Side-chain substitutions in a nanobody against bacterial inorganic triphosphatase

Target, a bacterial inorganic triphosphatase: MAQEIERKFLVKEELWRPQDGGQTIRQGYLVSSAALSVRVRRYGAQAFLTIKGPKKGMVRDEYEYPIAPADADELLDTLCIQPVIDKTRYASMFAGREWVVDVFAGVNAGLVLAEVELESEDAELLLPDWAGLEVTDDVRYLNANLALKPFSRW

Starting nanobody (VHH): QLQLVETGGGLVKPGGSLRLSCVVSGFTVSDYGMAWVRQAPGKELEWVSTIYPKYGIAYYEDSVRGRFTISTDNAKNTLYLQMSSLKPEDTAVYYCARERPKIPNLFLRLGPWGQGTQVTVSS

In silico complex, binder last:
């Protein structure tokens, strides 16, 4: 078991531009509830199965396993709850920390979110100029919920 | 003290084969994701392959799939890249690196790195 500790922000798109090296992501959910999610993700040429527990503030318990890409594709096409999420993930370094910026496509097009993983809940965090409103506690921005109720239908 | 040392590079004709080795000290190779990354002259780093020995799963960049095989030998604490059907576009310095889990950017997730070994594919 590992813990995911992350903070999530809207992106000020006038101050942030996508760069080369974005990685495409297709992801879907076999199980999606407040207590448990089971996610399948294709991340470029790699693939993962991830089990996440309930969110407590910025913290979730997480178990992640590499899986065969062919199995992930089959799960995404057949067993995952539709629609699946399509996005491109970019890295951005700021103040010694890696941020990811996700540019959503498809039913969530127009949404751009930043995430940063922290070593502890009380870690100090300097914000880049392009980081906007913090949405860490807004469950609508969880990927599991964006799959169920896409940004286009808010 | 973590150390990765690549060997096995060299000059080879198109269609030829090479096996790269990465001898690891300071950690157990089978406990981590291990990657090969290459850099052609004047170009950006390019991910080649990753193996997760604990799960028995390997991943390959599309242009090398079917030609390259990543593997480990736990007794020798060594990572390998068997390259066959080599092409001029495979010419690069090849690096091995350890992956940290849960960091999304592949190249920021990598470290420590080896010093690299040159592979040149030319007539």
């Amino acid at each position: 078991m590992a813990q995911e500790i992350e903070r999530k922000f809207l992106v000020k798109e006038e101050l942030w531009r996508p760069q080369d090296g974005g990685q495409t992501i297709r992801q879907g959910y076999l199980v999606s509830s407040a207590a448990l999610s089971v996610r399948v993700r294709r991340y470029g040429a790699q693939a993962f199965l991830t089990i996440k527990g309930p969110k407590k503030g910025m913290v979730r318990d997480e178990y992640e396993y590499p899986i065969a890409p062919a199995d992930a594709d089959e799960l995404l096409d057949t067993l995952c709850i539709q629609p699946v999420i399509d996005k491109t993930r970019y890295a951005s370094m700021f103040a010694g920390r890696e941020w990811v910026v996700d540019v959503f496509a498809g039913v969530n097009a127009g949404l751009v979110l930043a995430e940063v993983e922290l070593e502890s809940e009380d870690a100090e965090l300097l914000l880049p100029d392009w980081a906007g409103l913090e949405v860490t506690d807004d469950v609508r921005y969880l990927n599991a919920n964006l799959a169920l109720k896409p940004f286009s239908r808010w | 003290q973590l150390q990765l040392v690549e060997t096995g590079g060299g000059l080879v004709k198109p269609g030829g084969s090479l096996r790269l080795s990465c001898v690891v000290s300071g950690f157990t190779v089978s406990d981590y994701g291990m990657a090969w990354v290459r850099q052609a002259p004047g170009k950006e780093l390019e991910w080649v392959s990753t193996i997760y020995p604990k799960y028995g799963i390997a991943y390959y960049e599309d242009s090398v799939r079917g030609r390259f095989t990543i593997s480990t030998d736990n007794a020798k604490n060594t990572l390998y890249l068997q390259m066959s059907s080599l092409k001029p576009e495979d010419t690069a310095v090849y690096y091995c690196a350890r992956e940290r889990p849960k960091i999304p950017n592949l190249f920021l997730r990598l470290g420590p790195w080896g010093q690299g070994t040159q592979v040149t594919v030319s007539s």

The site lies mostly on the target's β-strands and adjoining loops. In the starting design, binder Y52, Y55, I57 and Y59 of CDR2 gather around target P66, while framework residue W47 rests on target A45. From CDR3, binder K102 reaches target Q3 and E62, and binder L108 meets target E98. All structures and changes in binding described here come from computation, and none has been checked by experiment.

Each step applies one or more binder substitutions to the running best, which is initially the starting design.

Step 1 combines Y55L in CDR2 with N105W in CDR3, and the pair is expected to hurt. Beforehand, Y55 lies against target Y65 and P66, while N105 only grazes target Y43 and E98. The variant cannot be placed reliably on the target. Either the lost aromatic ring or the added bulk of tryptophan could be responsible.

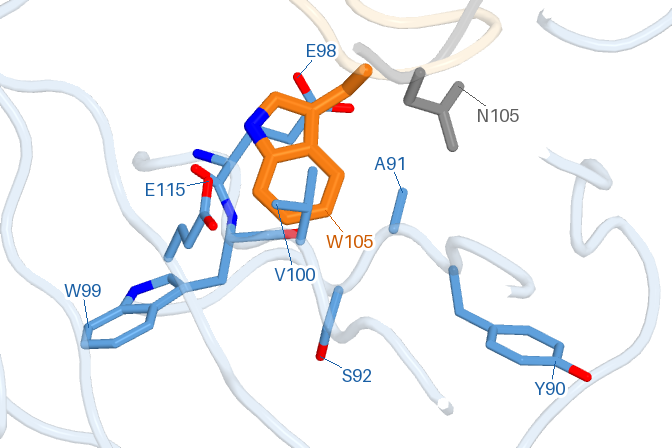
N105W is laid onto the earlier pose near target A91, E98 and V100, with the old side chain gray, the new one orange and target residues blue. These views use one predicted model apiece and draw its polar contacts as dashes; the text goes by what most predictions agree on, which may be fewer bonds.

Step 2 pairs T50Y with N105G, and the modelled interaction gets weaker. Neither original residue makes much contact, with T50 of CDR2 just brushing target Q46, yet the variant has no dependable pose. Lost contacts do not explain this, though a crowded tyrosine or a more flexible CDR3 might.

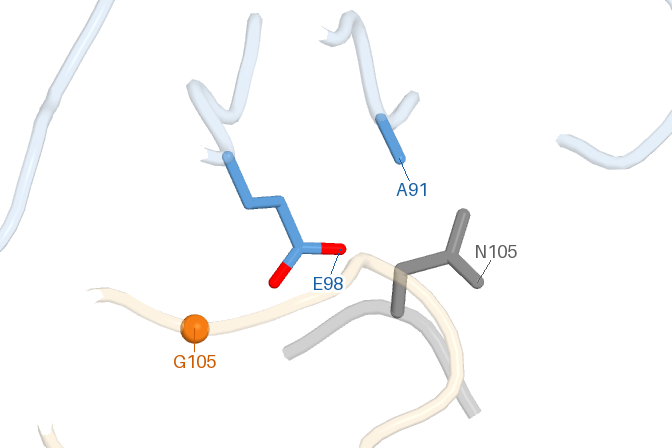
N105G is laid onto the earlier pose beside target A91 and E98.

Step 3, Y59I, is expected to hurt badly. Y59 sits against target Q46, P66 and P69 and hydrogen-bonds to the backbone of target A47 and I67. Isoleucine has neither the ring's reach nor its hydroxyl, which probably explains why no convincing complex emerges.

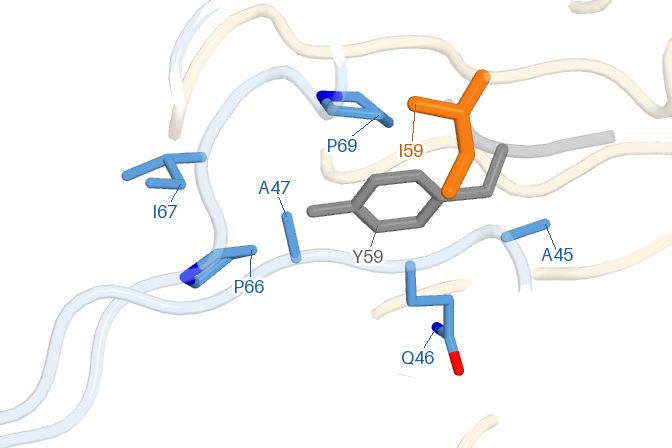
Y59I is shown among target Q46, A47, P66, I67 and P69.

Step 4, I57Y, is expected to give a weaker binder. I57 fits against target P66 and I67, and with tyrosine the pose becomes uncertain. A long aromatic side chain may be too large for a spot that accommodates a compact, branched one.

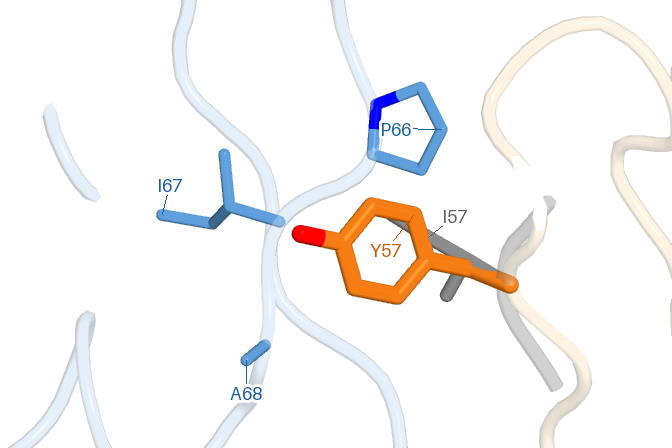
I57Y is shown beside target P66, I67 and A68.

Step 5 introduces P101K in CDR3, and the modelled interaction gets stronger. Proline makes no lasting contact, whereas lysine forms a salt bridge with target E117. The binder also repositions, bringing its P104 onto target F48 and E64 and its R109 into a salt bridge with target E117. Both the complementary charge and release from proline's backbone constraint may contribute. P101K is carried forward in the running best.

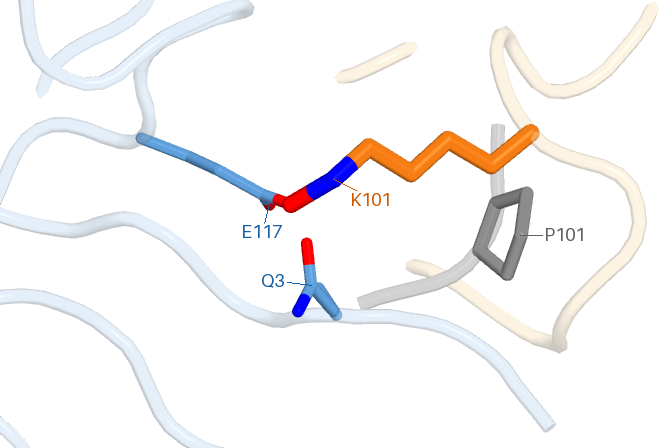
P101K is shown with target Q3 and E117, the old binder laid onto the new pose.

Step 6, Y52F, is expected to make no real difference. Both rings lie against target F48 and P66, suggesting that the hydroxyl adds little here. The running best keeps Y52.

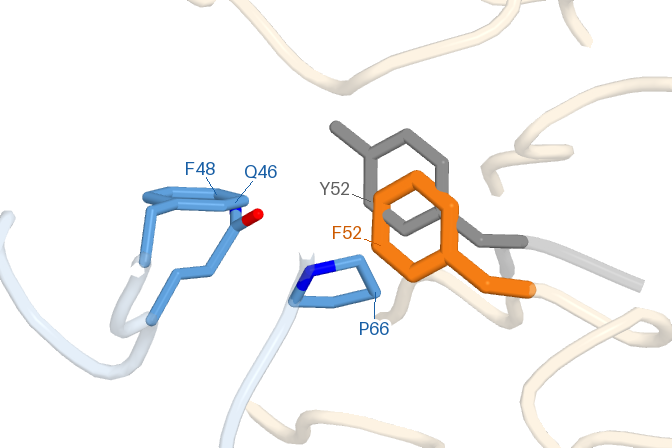
Y52F is shown with target Q46, F48 and P66.

Step 7, P104N, leaves the modelled interaction about as strong as before. The pose moves, and proline's contacts with target F48 and E64 give way to glancing ones between asparagine and target R41, Y43 and R89. The contacts do not show why this costs so little. P104 stays.

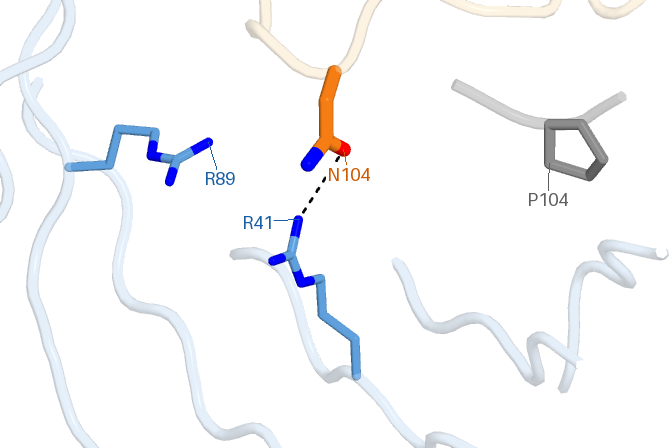
P104N is shown near target R41 and R89, the old binder laid onto the new pose.

Step 8, L106P in CDR3, is expected to help. Leucine touches target Y43, while proline touches both Y43 and F48. Proline rings sit well against aromatic faces, and this one may also steady the loop. Binder F107 gains contact with target R89, and binder R109 meets target M93 while giving up its salt bridge to target E117. The running best now carries P101K and L106P.

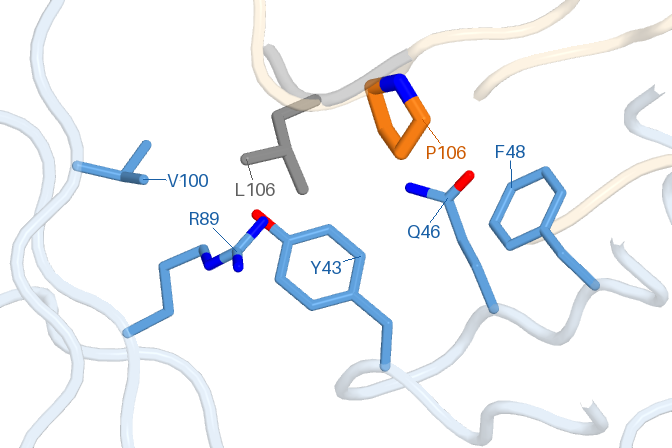
L106P is shown among target Y43, Q46, F48 and R89.

Step 9, I103S in CDR3, has little effect on predicted binding. Isoleucine spans target A2, E62, Y63 and E64, whereas serine scarcely reaches E64. Nonpolar contact with this rather acidic patch may be worth less than its extent suggests. I103 is retained.

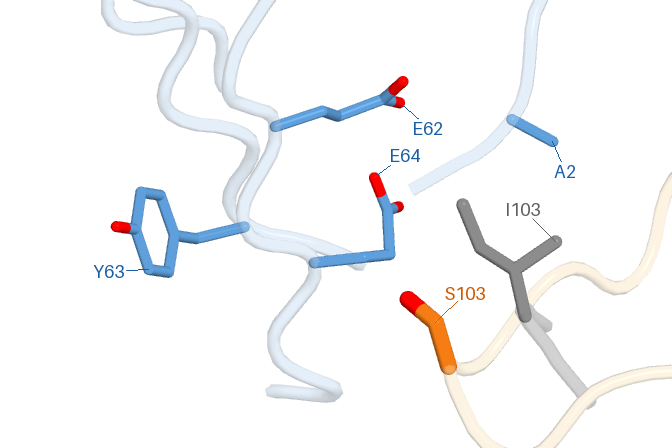
I103S is shown with target A2, E62, Y63 and E64.

Step 10 makes Y55M and R100N together, and the variant is expected to be a weaker binder. Methionine keeps the contacts with target Y65 and P66, but asparagine loses the salt bridge that R100 makes from CDR3 to target E98. Binder I103 also leaves target E64, and binder R109 trades target M93 for a salt bridge with E117. The lost charge and the lost ring are both plausible causes, and the step cannot separate them.

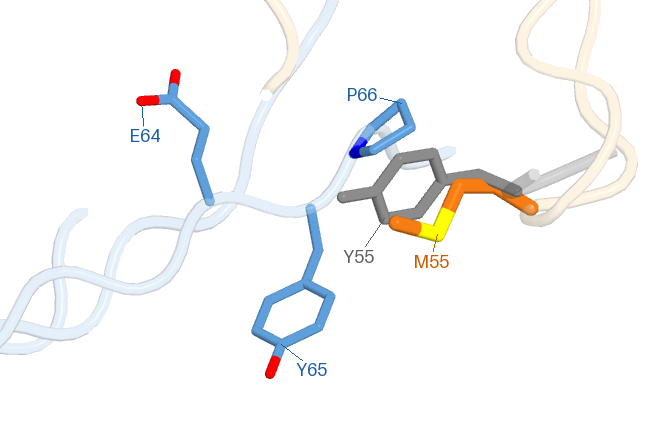
Y55M is shown beside target E64, Y65 and P66.

With step 11, Y59L, the modelled interaction gets much weaker. As with isoleucine, no trustworthy pose remains. Neither aliphatic residue can reproduce tyrosine's hydrogen bonds to the backbone of target A47 and I67, so hydrophobicity alone appears insufficient here.

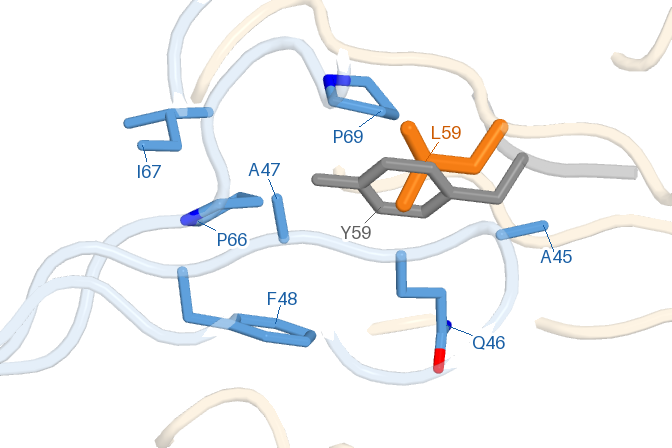
Y59L is shown among target Q46, A47, P66, I67 and P69.

Step 12, P104I, is expected to hurt. Isoleucine keeps target F48 and E64 and adds Y65 and P66, but the binder shifts and its I103 comes away from target A2, E62 and E64. Binder L108 gains target A91, and binder R109 regains its salt bridge with target E117. The new contacts evidently do not compensate, perhaps because proline supports a better-fitting loop shape.

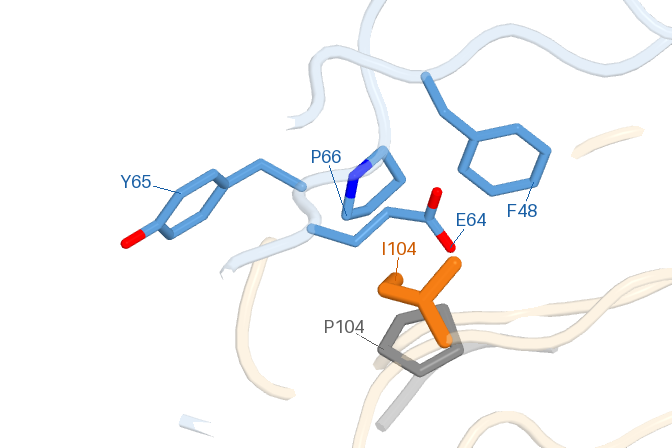
P104I is shown with target F48, E64, Y65 and P66.

Step 13 joins Y55K to F107Y, and the result is expected to be a far weaker binder. In the running best, Y55 covers target Y65 and P66, and F107 of CDR3 sits among target I25, R41, Y43 and R89. The variant's placement is too uncertain to read new contacts. Lysine may be a poor partner for the target's tyrosine and proline rings, but neither substitution is tested alone.

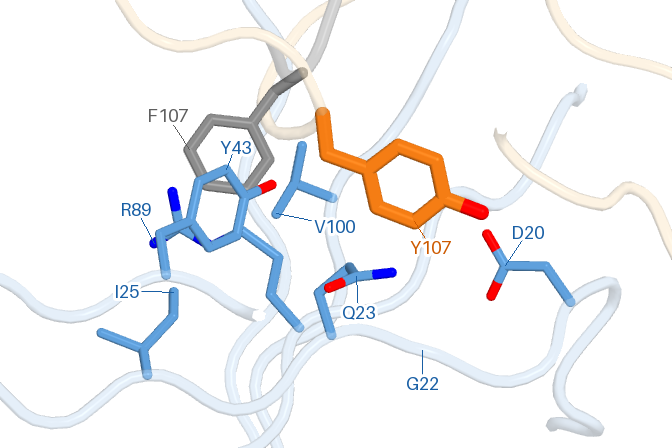
F107Y is shown near target I25, Y43, R89 and V100.

Step 14 combines I57V with P104N, and the modelled interaction gets weaker. The shorter valine holds target P66 but loses I67, and asparagine again leaves target F48 and E64 to skim R41, Y43 and R89. In the altered pose, binder R100 loses its salt bridge to target E98, and binder I103 loses target A2 and E62. P104N alone is neutral in step 7, which casts suspicion on valine, but that comparison predates L106P and cannot settle the matter.

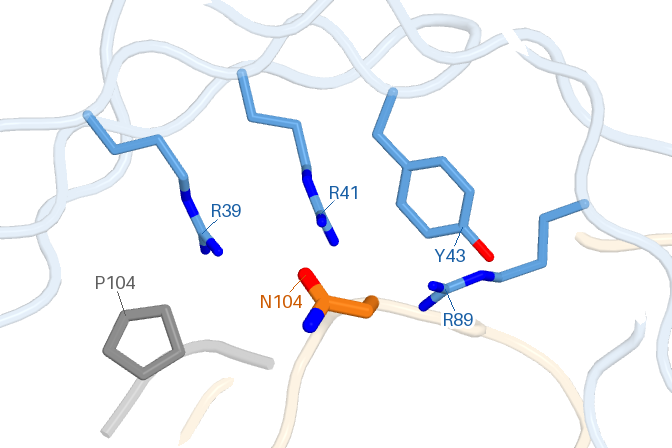
P104N is shown near target R39, R41, Y43 and R89, the old binder laid onto the new pose.

Step 15, P104F, is expected to weaken binding. Phenylalanine touches target E64 but not F48. The binder moves, separating its R100 from target E98 and its I103 from target A2 and E64. As with isoleucine, a bulkier hydrophobic residue here seems to disturb the rest of CDR3.

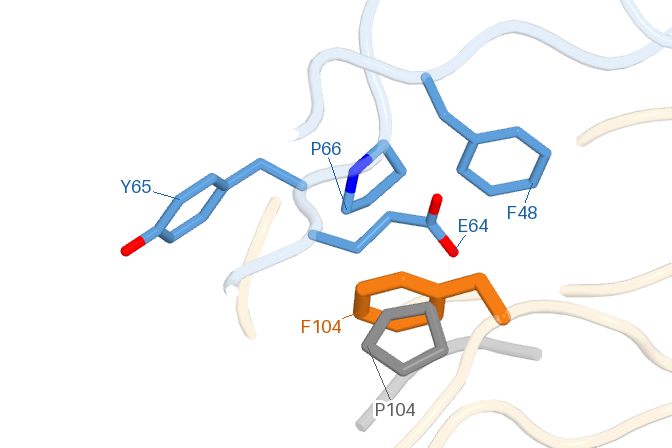
P104F is shown with target F48, E64, Y65 and P66.

Step 16, Y52I, is expected to hurt a great deal. Tyrosine rests on target F48 and P66, and isoleucine leaves the complex without a reliable arrangement. Since phenylalanine is tolerated, the flat aromatic ring is probably what matters.

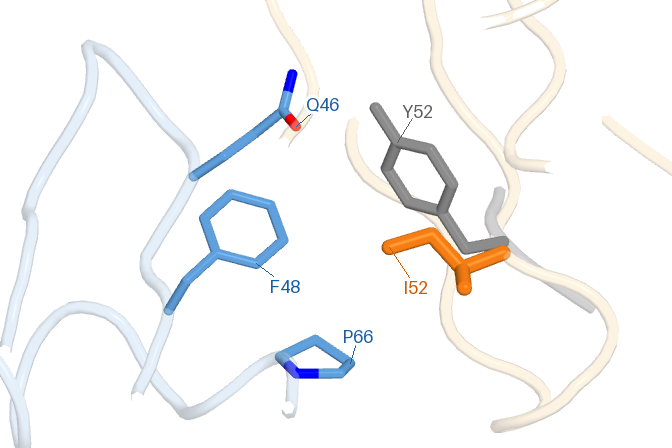
Y52I is shown beside target Q46, F48 and P66.

Step 17, R109G in CDR3, leaves predicted binding essentially unchanged. Arginine lies along target M93 and E98 and hydrogen-bonds to E98 through its backbone, while glycine makes only faint contact with that glutamate. Binder R100 loses its salt bridge to target E98, and binder L108 gains contact with target E117. The long side chain at 109 appears dispensable, though the substitution is not carried forward.

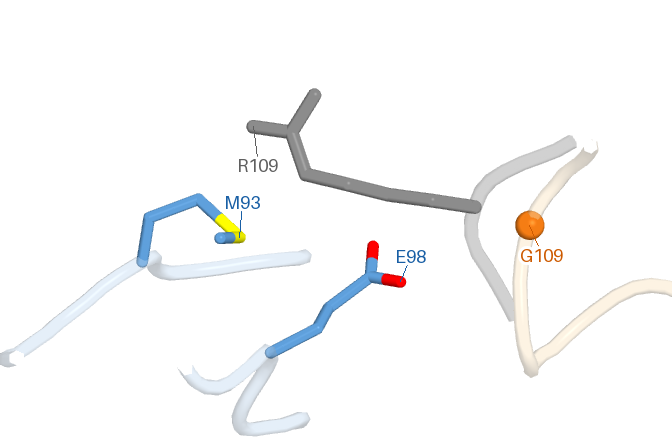
R109G is shown with target M93 and E98.

Step 18 pairs F107Y with R109A, and the variant is expected to be a stronger binder. Tyrosine stays against target R41 and Y43, gives up I25 and R89, and adds a hydrogen bond to R41. Alanine sheds the packing against target M93 and E98 but preserves the backbone hydrogen bond to E98. The new bond to target R41 is a plausible source of the gain, although the credit belongs to the pair, and both are kept. This result also points to Y55K as the likelier problem in step 13.

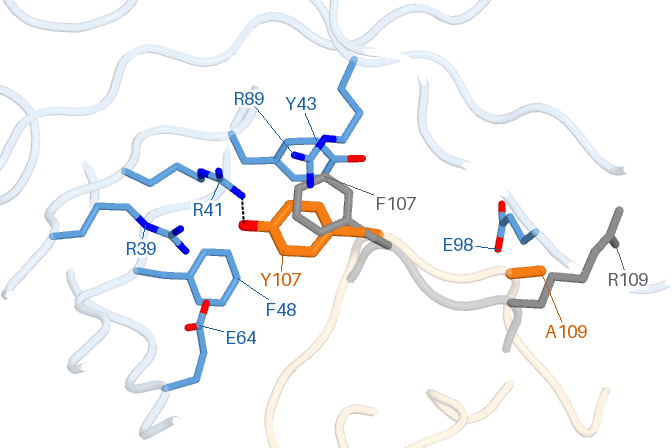
F107Y and R109A are shown with target R41, Y43, F48, R89 and E98.

The best design overall carries P101K, L106P, F107Y and R109A. Its interface is modelled with confidence, and it is expected to be a much stronger binder than the starting design.

Final nanobody: QLQLVETGGGLVKPGGSLRLSCVVSGFTVSDYGMAWVRQAPGKELEWVSTIYPKYGIAYYEDSVRGRFTISTDNAKNTLYLQMSSLKPEDTAVYYCARERKKIPNPYLALGPWGQGTQVTVSS

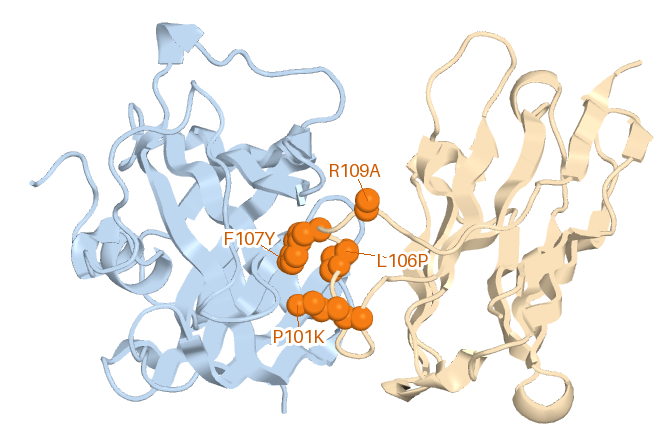
The whole final complex is shown with the target pale blue, the binder pale orange and the side chains that differ from the start as orange spheres.

Against this target, the predictions favor a largely aromatic CDR2 surface around target P66, flanked by binder W47 on target A45 and Q46. Binder position 59 does best as tyrosine, which combines packing with hydrogen bonds to the backbone of target A47 and I67. Position 52 calls for a ring, either tyrosine or phenylalanine, against target F48 and P66. Isoleucine is preferred at 57 and tyrosine at 55, although the evidence for 55 comes only from paired substitutions.

In CDR3, the predictions favor lysine at 101 facing target E117, proline at 104 on target F48 and E64, and proline at 106 on target Y43 and F48. They also favor tyrosine at 107, hydrogen-bonded to target R41, together with alanine at 109, whose backbone meets target E98. Binder R100 is reasonable to keep opposite target E98, though its salt bridge can be lost without a clear penalty, and position 103 tolerates serine.

The substitutions to avoid most are aliphatic residues at binder positions 52 and 59 and, less certainly, lysine at 55. Tyrosine at 57 and bulky hydrophobic residues at 104 are also expected to weaken binding, even when the new side chain itself touches more of the target.